Q: What surface of the target does the binder cover?

A: The target is a NUDIX hydrolase from Cupriavidus, and the binder, a nanobody, covers a loop rich in acidic residues, along with nearby hydrophobic side chains. All structures and effects on binding here are computed predictions, not measurements.

Q: The target sequence is: MTIVKRSAGLVVMRQFGDQWCCLVLRAYRNWDFPKGQPEPGEELLQAALRETKETGLSVPELPWGEDYRETEPYSKGKVVRLYIALSRQGDVTLPVSAEFGRPEHHEFRWVPLDRAQELLPPRFWPMLGWAQAGGAGAG

The starting nanobody is: EVQLVESGGGLVQPGGSLTLSCAASGFSISTQSMAWYRQAPGKKRELVAYISDDGITLYMKSVKGRFTISRDNAKNSVYLQMNSLRAEDTAVYYCAAIGSGSTPKYWGQGTLVTVSS

Predicted starting complex, target first:
Amino acid sequence: MTIVKRSAGLVVMRQFGDQWCCLVLRAYRNWDFPKGQPEPGEELLQAALRETKETGLSVPELPWGEDYRETEPYSKGKVVRLYIALSRQGDVTLPVSAEFGRPEHHEFRWVPLDRAQELLPPRFWPMLGWAQAGGAGAG
Amino acid sequence: EVQLVESGGGLVQPGGSLTLSCAASGFSISTQSMAWYRQAPGKKRELVAYISDDGITLYMKSVKGRFTISRDNAKNSVYLQMNSLRAEDTAVYYCAAIGSGSTPKYWGQGTLVTVSS
Repeated sequence: MTIVKRSAGLVVMRQFGDQWCCLVLRAYRNWDFPKGQPEPGEELLQAALRETKETGLSVPELPWGEDYRETEPYSKGKVVRLYIALSRQGDVTLPVSAEFGRPEHHEFRWVPLDRAQELLPPRFWPMLGWAQAGGAGAG
Repeated sequence: EVQLVESGGGLVQPGGSLTLSCAASGFSISTQSMAWYRQAPGKKRELVAYISDDGITLYMKSVKGRFTISRDNAKNSVYLQMNSLRAEDTAVYYCAAIGSGSTPKYWGQGTLVTVSS
């Protein structure tokens, strides 16, 4: 399959009590990670950080560096690249889109990694498994 | 000059224990997240344990329950207590400081841990 479009995003993790959670965003019926397409000349990690910053999370740490996982191609050649980040902030702001005059995403949640599978499409499940292997999931 | 200096590596038998130390100079760790990484021959460097400036910890799955990361801000040092060591823990261990909004920015030179009978 020819890759037509590559977006970049973050699995943003934060600890709540004894539990590690990841940030998921909802637009209409779809749950997603913070992600977007790179702007001209922008590296994929830079795009992922920019899209995440739009949620008000301004200083995520990247202990896994530039290591990433990508989805299998879907929807006529789309691929999502995901990096893992840690956030010390839990407060998320859903910015108003200039195009729509309202937030592009309607809801956010911090969900346990083992429960995020219930919300996210199957193409993201290997990335959840990867984040859990890094020690952030259930035991 | 910013430096991170690891020590405490060595040869140990399976099931044994080691304590690694990381002494920082040229900056204060009190506001920094710190981490230990390891790299075995022919493998990529991997995160082993992480500790934030306020004491939140994270461990890779294979070491959770066996390794403990800690920090002593007064001594400007970070430690990794390694118990129940296994052959697969053999690696060069690196201490690193993690910058806000970035990947790790300062690295030590590493200390070798060999787990072998």

How do they meet?

A: Numbering runs sequentially along each chain, with no antibody scheme. The binder's Tyr37, Leu47, Tyr50 and Ile98 gather around target Pro63, while its Ser33 and Tyr50 hydrogen-bond to target Glu61. CDR3 follows the backbone of the same loop, and CDR2 reaches target Trp20, Trp64 and Arg88. Each mutant is compared with the current lead, initially this nanobody.

Q: What happens with threonine in place of Tyr59, in the binder's CDR2?

A: Predicted affinity is lower. Neither residue has a steady target contact, but the neighbours shift. Binder Ile56 leaves target Trp20, and binder Lys61 loses its backbone hydrogen bond to target Ala133, while binder Leu58 and Met60 gain packing. The tyrosine may help position this stretch.

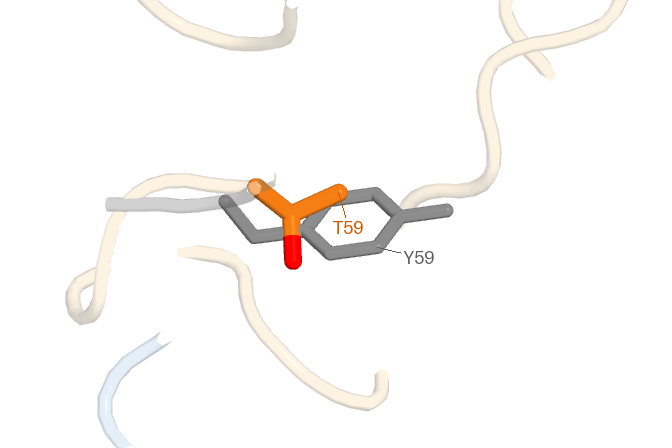
Threonine in place of Tyr59, with the old side chain gray and the new one orange; target residues, blue in close-ups, are too distant to appear. The close-ups each come from a single predicted structure, whose polar contacts are dashed; only those that persist from model to model count as bonds in the text.

Q: And leucine in place of Gly101, in CDR3?

A: This mutant comes out behind in the prediction. Leucine keeps the backbone hydrogen bond to target Pro60 and adds packing against Val59 and Pro60, but binder Thr103 loses contact with target Leu62. Accommodating a side chain here may disturb the rest of CDR3.

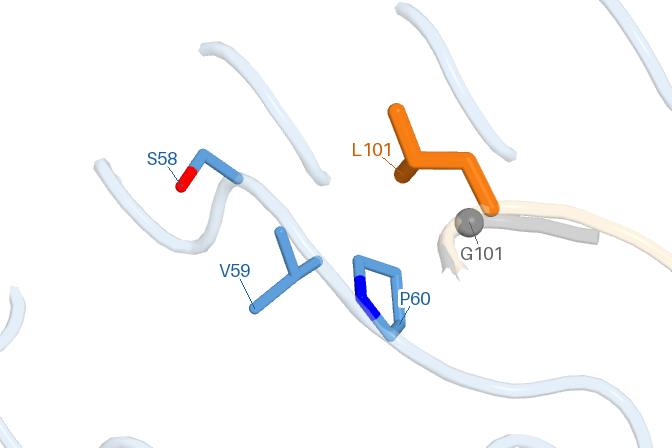
Leucine in place of Gly101, beside target Ser58, Val59 and Pro60.

Q: What about tyrosine in place of Asp53, in CDR2?

A: It is predicted to bind far more weakly. Aspartate forms a salt bridge with target Arg88, which neutral tyrosine cannot do. That loss is a likely cause, though the mutant has no reliable modelled placement to inspect.

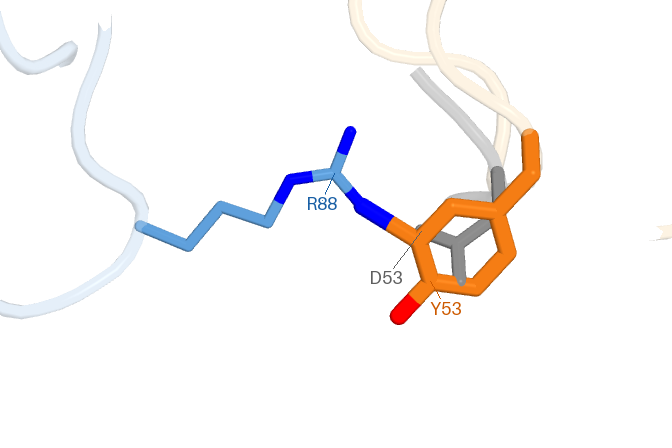
Tyrosine in place of Asp53, with target Arg88.

Q: How does glutamate in place of Thr103, in CDR3, fare?

A: It is far inferior by the score. Threonine rests against target Leu62 and Gly65, whereas the mutant cannot be positioned with confidence. A negative charge is plausibly unwelcome so near target Glu66 and Asp67.

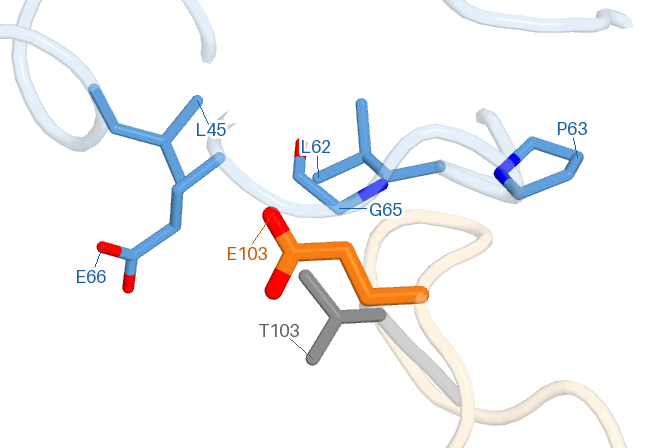
Glutamate in place of Thr103, laid onto the earlier design's pose near target Leu62, Gly65 and Glu66.

Q: What does tyrosine in place of Leu58 do in CDR2?

A: Predicted affinity is about the same, so leucine stays. Both residues lie against target Trp20 and Trp64. Tyrosine also reaches Met13 and Gly134 and hydrogen-bonds to the target backbone at Ala131 and Gly134. However, binder Lys61 loses its backbone bond to target Ala133, so gains and losses may cancel.

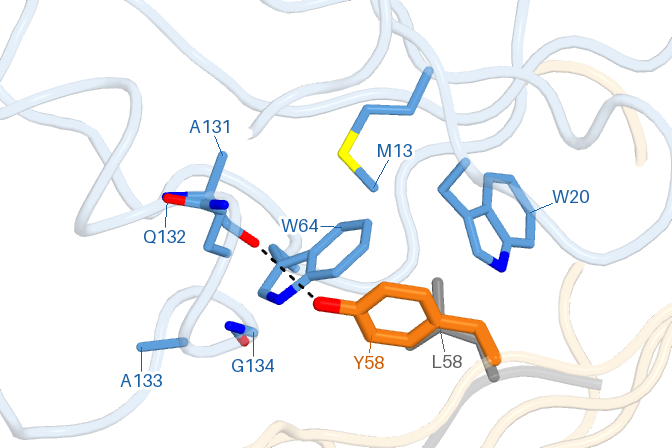
Tyrosine in place of Leu58, among target Met13, Trp20, Trp64, Ala131 and Gly134.

Q: And glutamate in place of Ser33, in CDR1?

A: That falls far behind in the prediction. Serine hydrogen-bonds to target Glu61, and with glutamate no dependable arrangement emerges. The longer, negative side chain would probably crowd and repel Glu61.

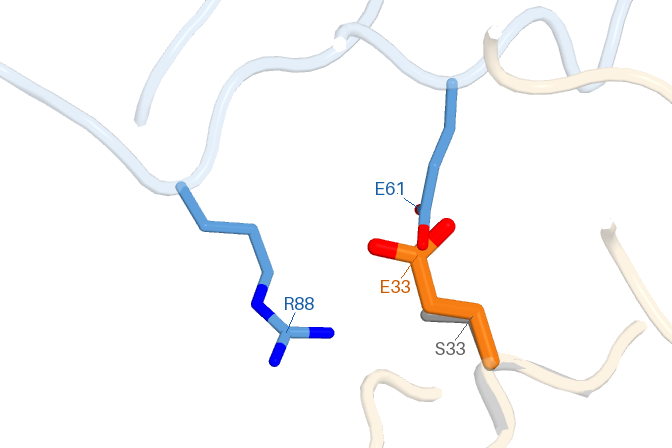
Glutamate in place of Ser33, laid onto the earlier design's pose beside target Glu61 and Arg88.

Q: What comes of tyrosine in place of Ser102, in CDR3?

A: The two are about level by the score, and serine is retained. Either residue bonds to target Leu62 backbone to backbone, which may be why the side chain matters little.

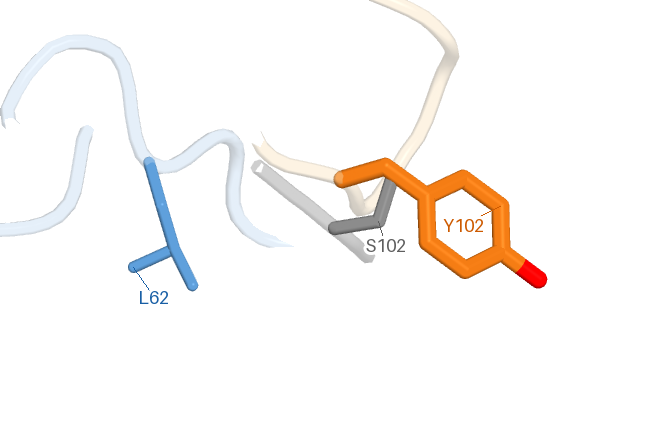
Tyrosine in place of Ser102, with target Leu62.

Q: How about arginine in place of Ser100, also in CDR3?

A: It is predicted to bind more tightly and becomes the current lead. Serine only grazes target Val59, while arginine lies against target Arg88, despite their like charges. The added packing, or attraction to the generally acidic loop, may outweigh that repulsion.

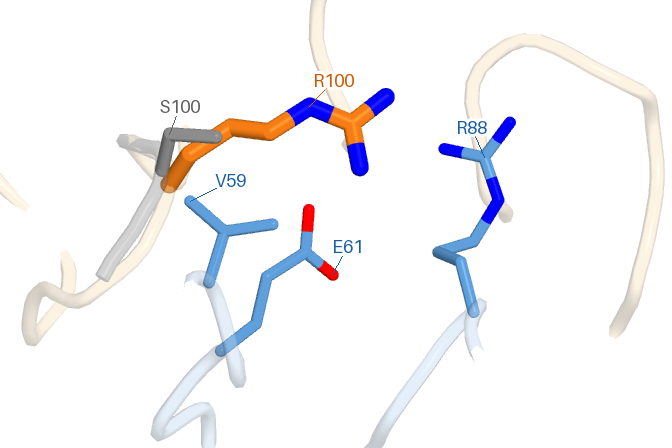
Arginine in place of Ser100, near target Val59, Glu61 and Arg88.

Q: And next door, arginine in place of Gly99?

A: Predicted affinity is higher, so the current lead now carries both arginines. Glycine just brushes target Glu61, and arginine does little more with Glu61 and Leu62, so direct contacts do not explain the gain. Longer-range attraction to the acidic loop is one possibility.

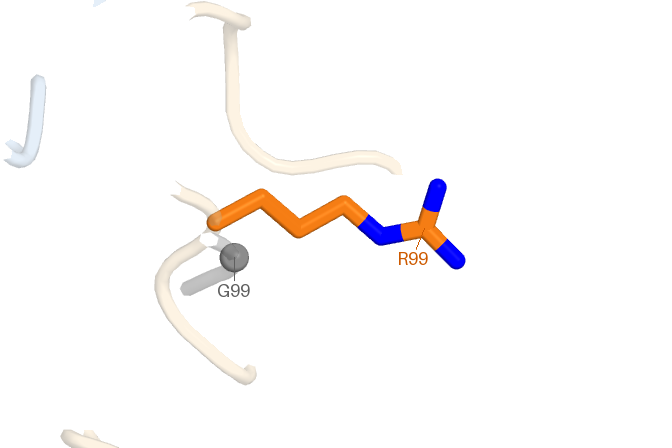
Arginine in place of Gly99, with no target residue near enough to draw.

Q: What about arginine in place of Ser33, back in CDR1?

A: This mutant is far inferior by the score. Where serine hydrogen-bonds to target Glu61, arginine leaves the complex without a trustworthy arrangement. Its charge should suit Glu61, so bulk, or the nearby target Arg88, may be the obstacle.

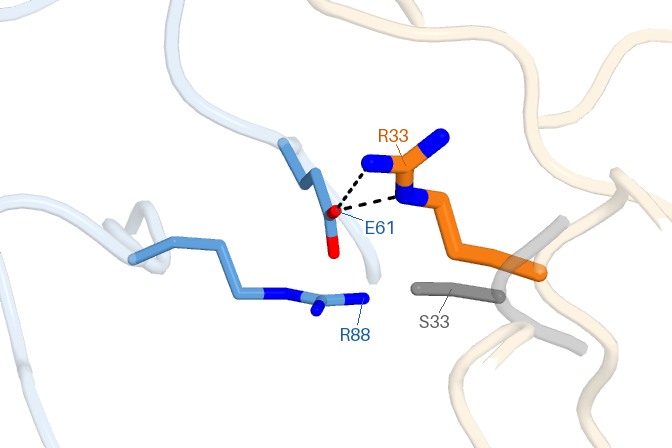
Arginine in place of Ser33, with target Glu61 and Arg88.

Q: And histidine in place of Ser33?

A: Predicted binding is far weaker. Histidine can form hydrogen bonds, yet no convincing placement emerges to preserve serine's link to target Glu61. Since acidic, basic and largely neutral replacements all fare badly, their shared extra size is the simplest inference.

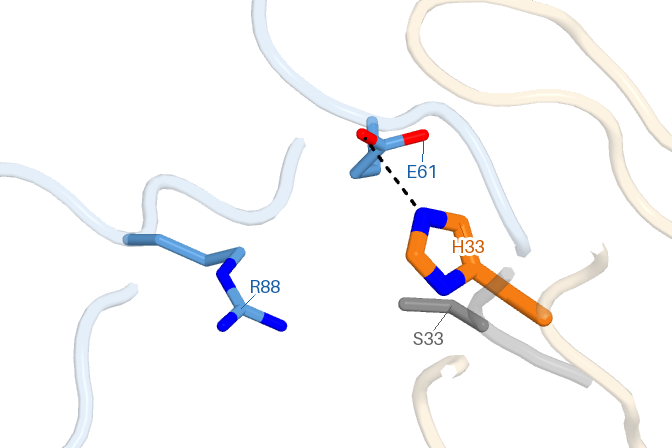
Histidine in place of Ser33, with target Glu61 and Arg88.

Q: What happens with asparagine in place of Arg99, in CDR3?

A: It comes out far behind in the prediction, so arginine stays. Asparagine keeps a faint contact with target Glu61 but not Leu62, and binder Ser33 gains a hydrogen bond to target Arg88. These small changes do not account for the drop. The lost positive charge may contribute, consistent with glycine also trailing arginine.

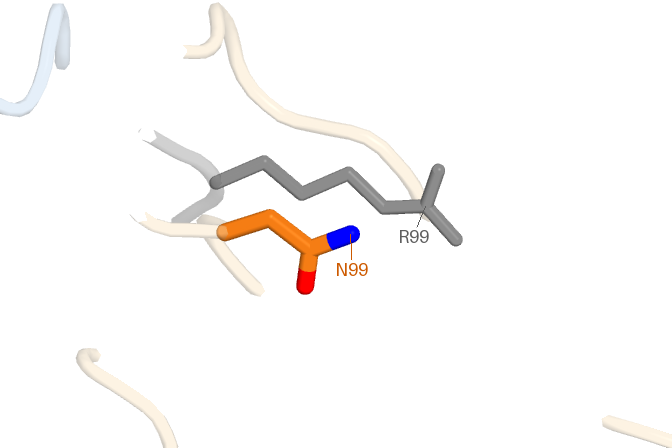
Asparagine in place of Arg99, with no target residue close enough to show.

Q: How does alanine in place of Pro104, in CDR3, compare?

A: Predicted affinity is essentially unchanged, and the mutation is not kept. Proline skims target Leu62, Pro63 and Gly65, and alanine only Leu62. Meanwhile, target Arg88 trades a salt bridge with binder Asp54 for a hydrogen bond with binder Ser33, perhaps an even exchange.

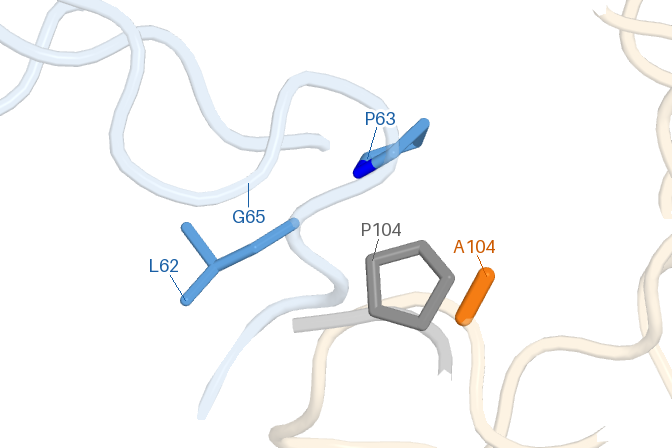
Alanine in place of Pro104, near target Leu62, Pro63 and Gly65.

Q: And isoleucine in place of Pro104?

A: It roughly ties with the current lead by the score, so proline remains. Of proline's glancing contacts, isoleucine retains only target Pro63. With three different shapes faring alike, this position seems to contribute little.

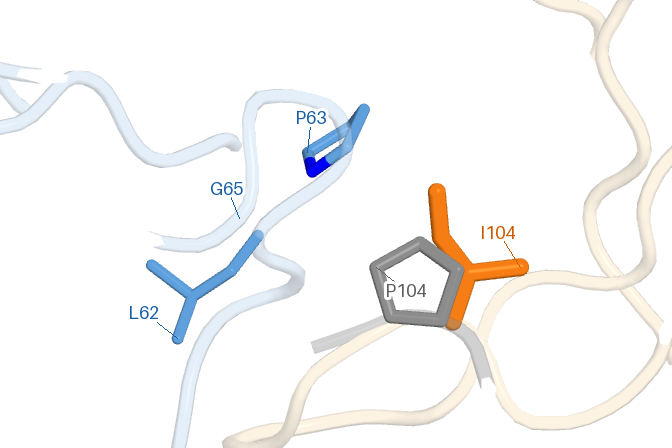
Isoleucine in place of Pro104, near target Leu62, Pro63 and Gly65.

Q: What about proline in place of Thr103, in CDR3?

A: This mutant is superior by the score and becomes the current lead. With both arginines present, threonine sits against target Gly65 and Glu66, and proline does the same. The difference is a new backbone hydrogen bond between binder Arg99 and target Leu62. Proline may hold CDR3 in a suitable shape, without the charge that glutamate brings here.

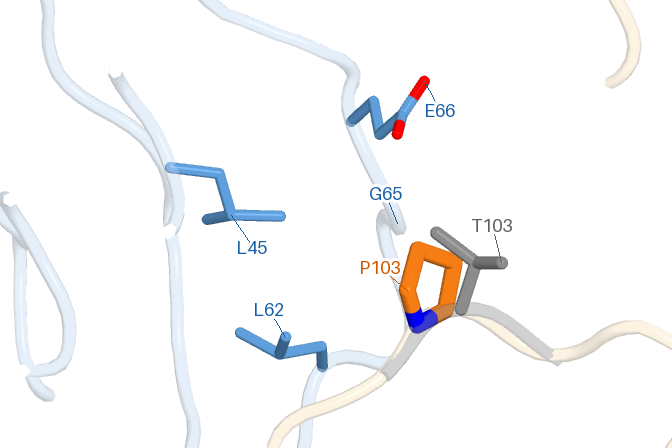
Proline in place of Thr103, with target Leu45, Leu62, Gly65 and Glu66.

Q: Which design is best overall?

A: The one with arginine in place of Gly99, arginine in place of Ser100 and proline in place of Thr103. It is predicted to bind far more tightly than the start, with a confidently modelled interface. Its Arg100 now lies along target Val59 and Pro60 and hydrogen-bonds to the Val59 backbone, still close to Arg88.

Its sequence is: EVQLVESGGGLVQPGGSLTLSCAASGFSISTQSMAWYRQAPGKKRELVAYISDDGITLYMKSVKGRFTISRDNAKNSVYLQMNSLRAEDTAVYYCAAIRRGSPPKYWGQGTLVTVSS

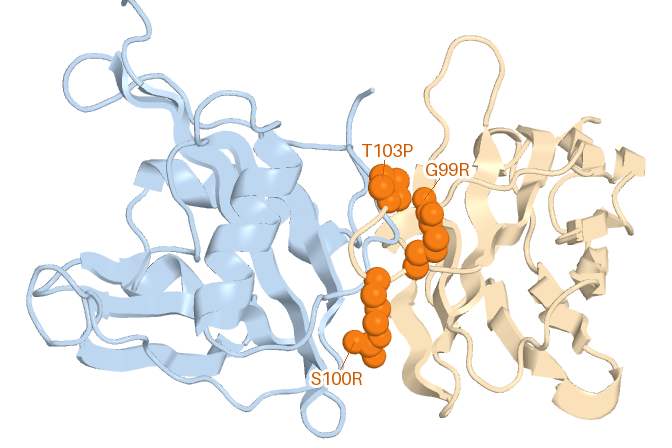
The whole final complex, with the target pale blue, the binder pale orange and the side chains that differ from the start as orange spheres.

Q: So what does this target want from a binder?

A: The predictions favor a CDR3 that pairs with the backbone of target Pro60 and Leu62, with arginines at binder positions 99 and 100, glycine at 101 and proline at 103. They also favor a small hydrogen-bonding serine at 33 facing target Glu61, and aspartate at 53 facing target Arg88.

Aromatic and aliphatic binder residues cover target Pro63, Trp20 and Trp64, though of these only position 58 is varied, where leucine and tyrosine fare alike. Binder positions 102 and 104 tolerate the replacements tried. The predictions disfavor bulk at 33, tyrosine at 53, threonine at 59, asparagine at 99, leucine at 101 and negative charge at 103, and added contacts alone do not ensure higher predicted affinity.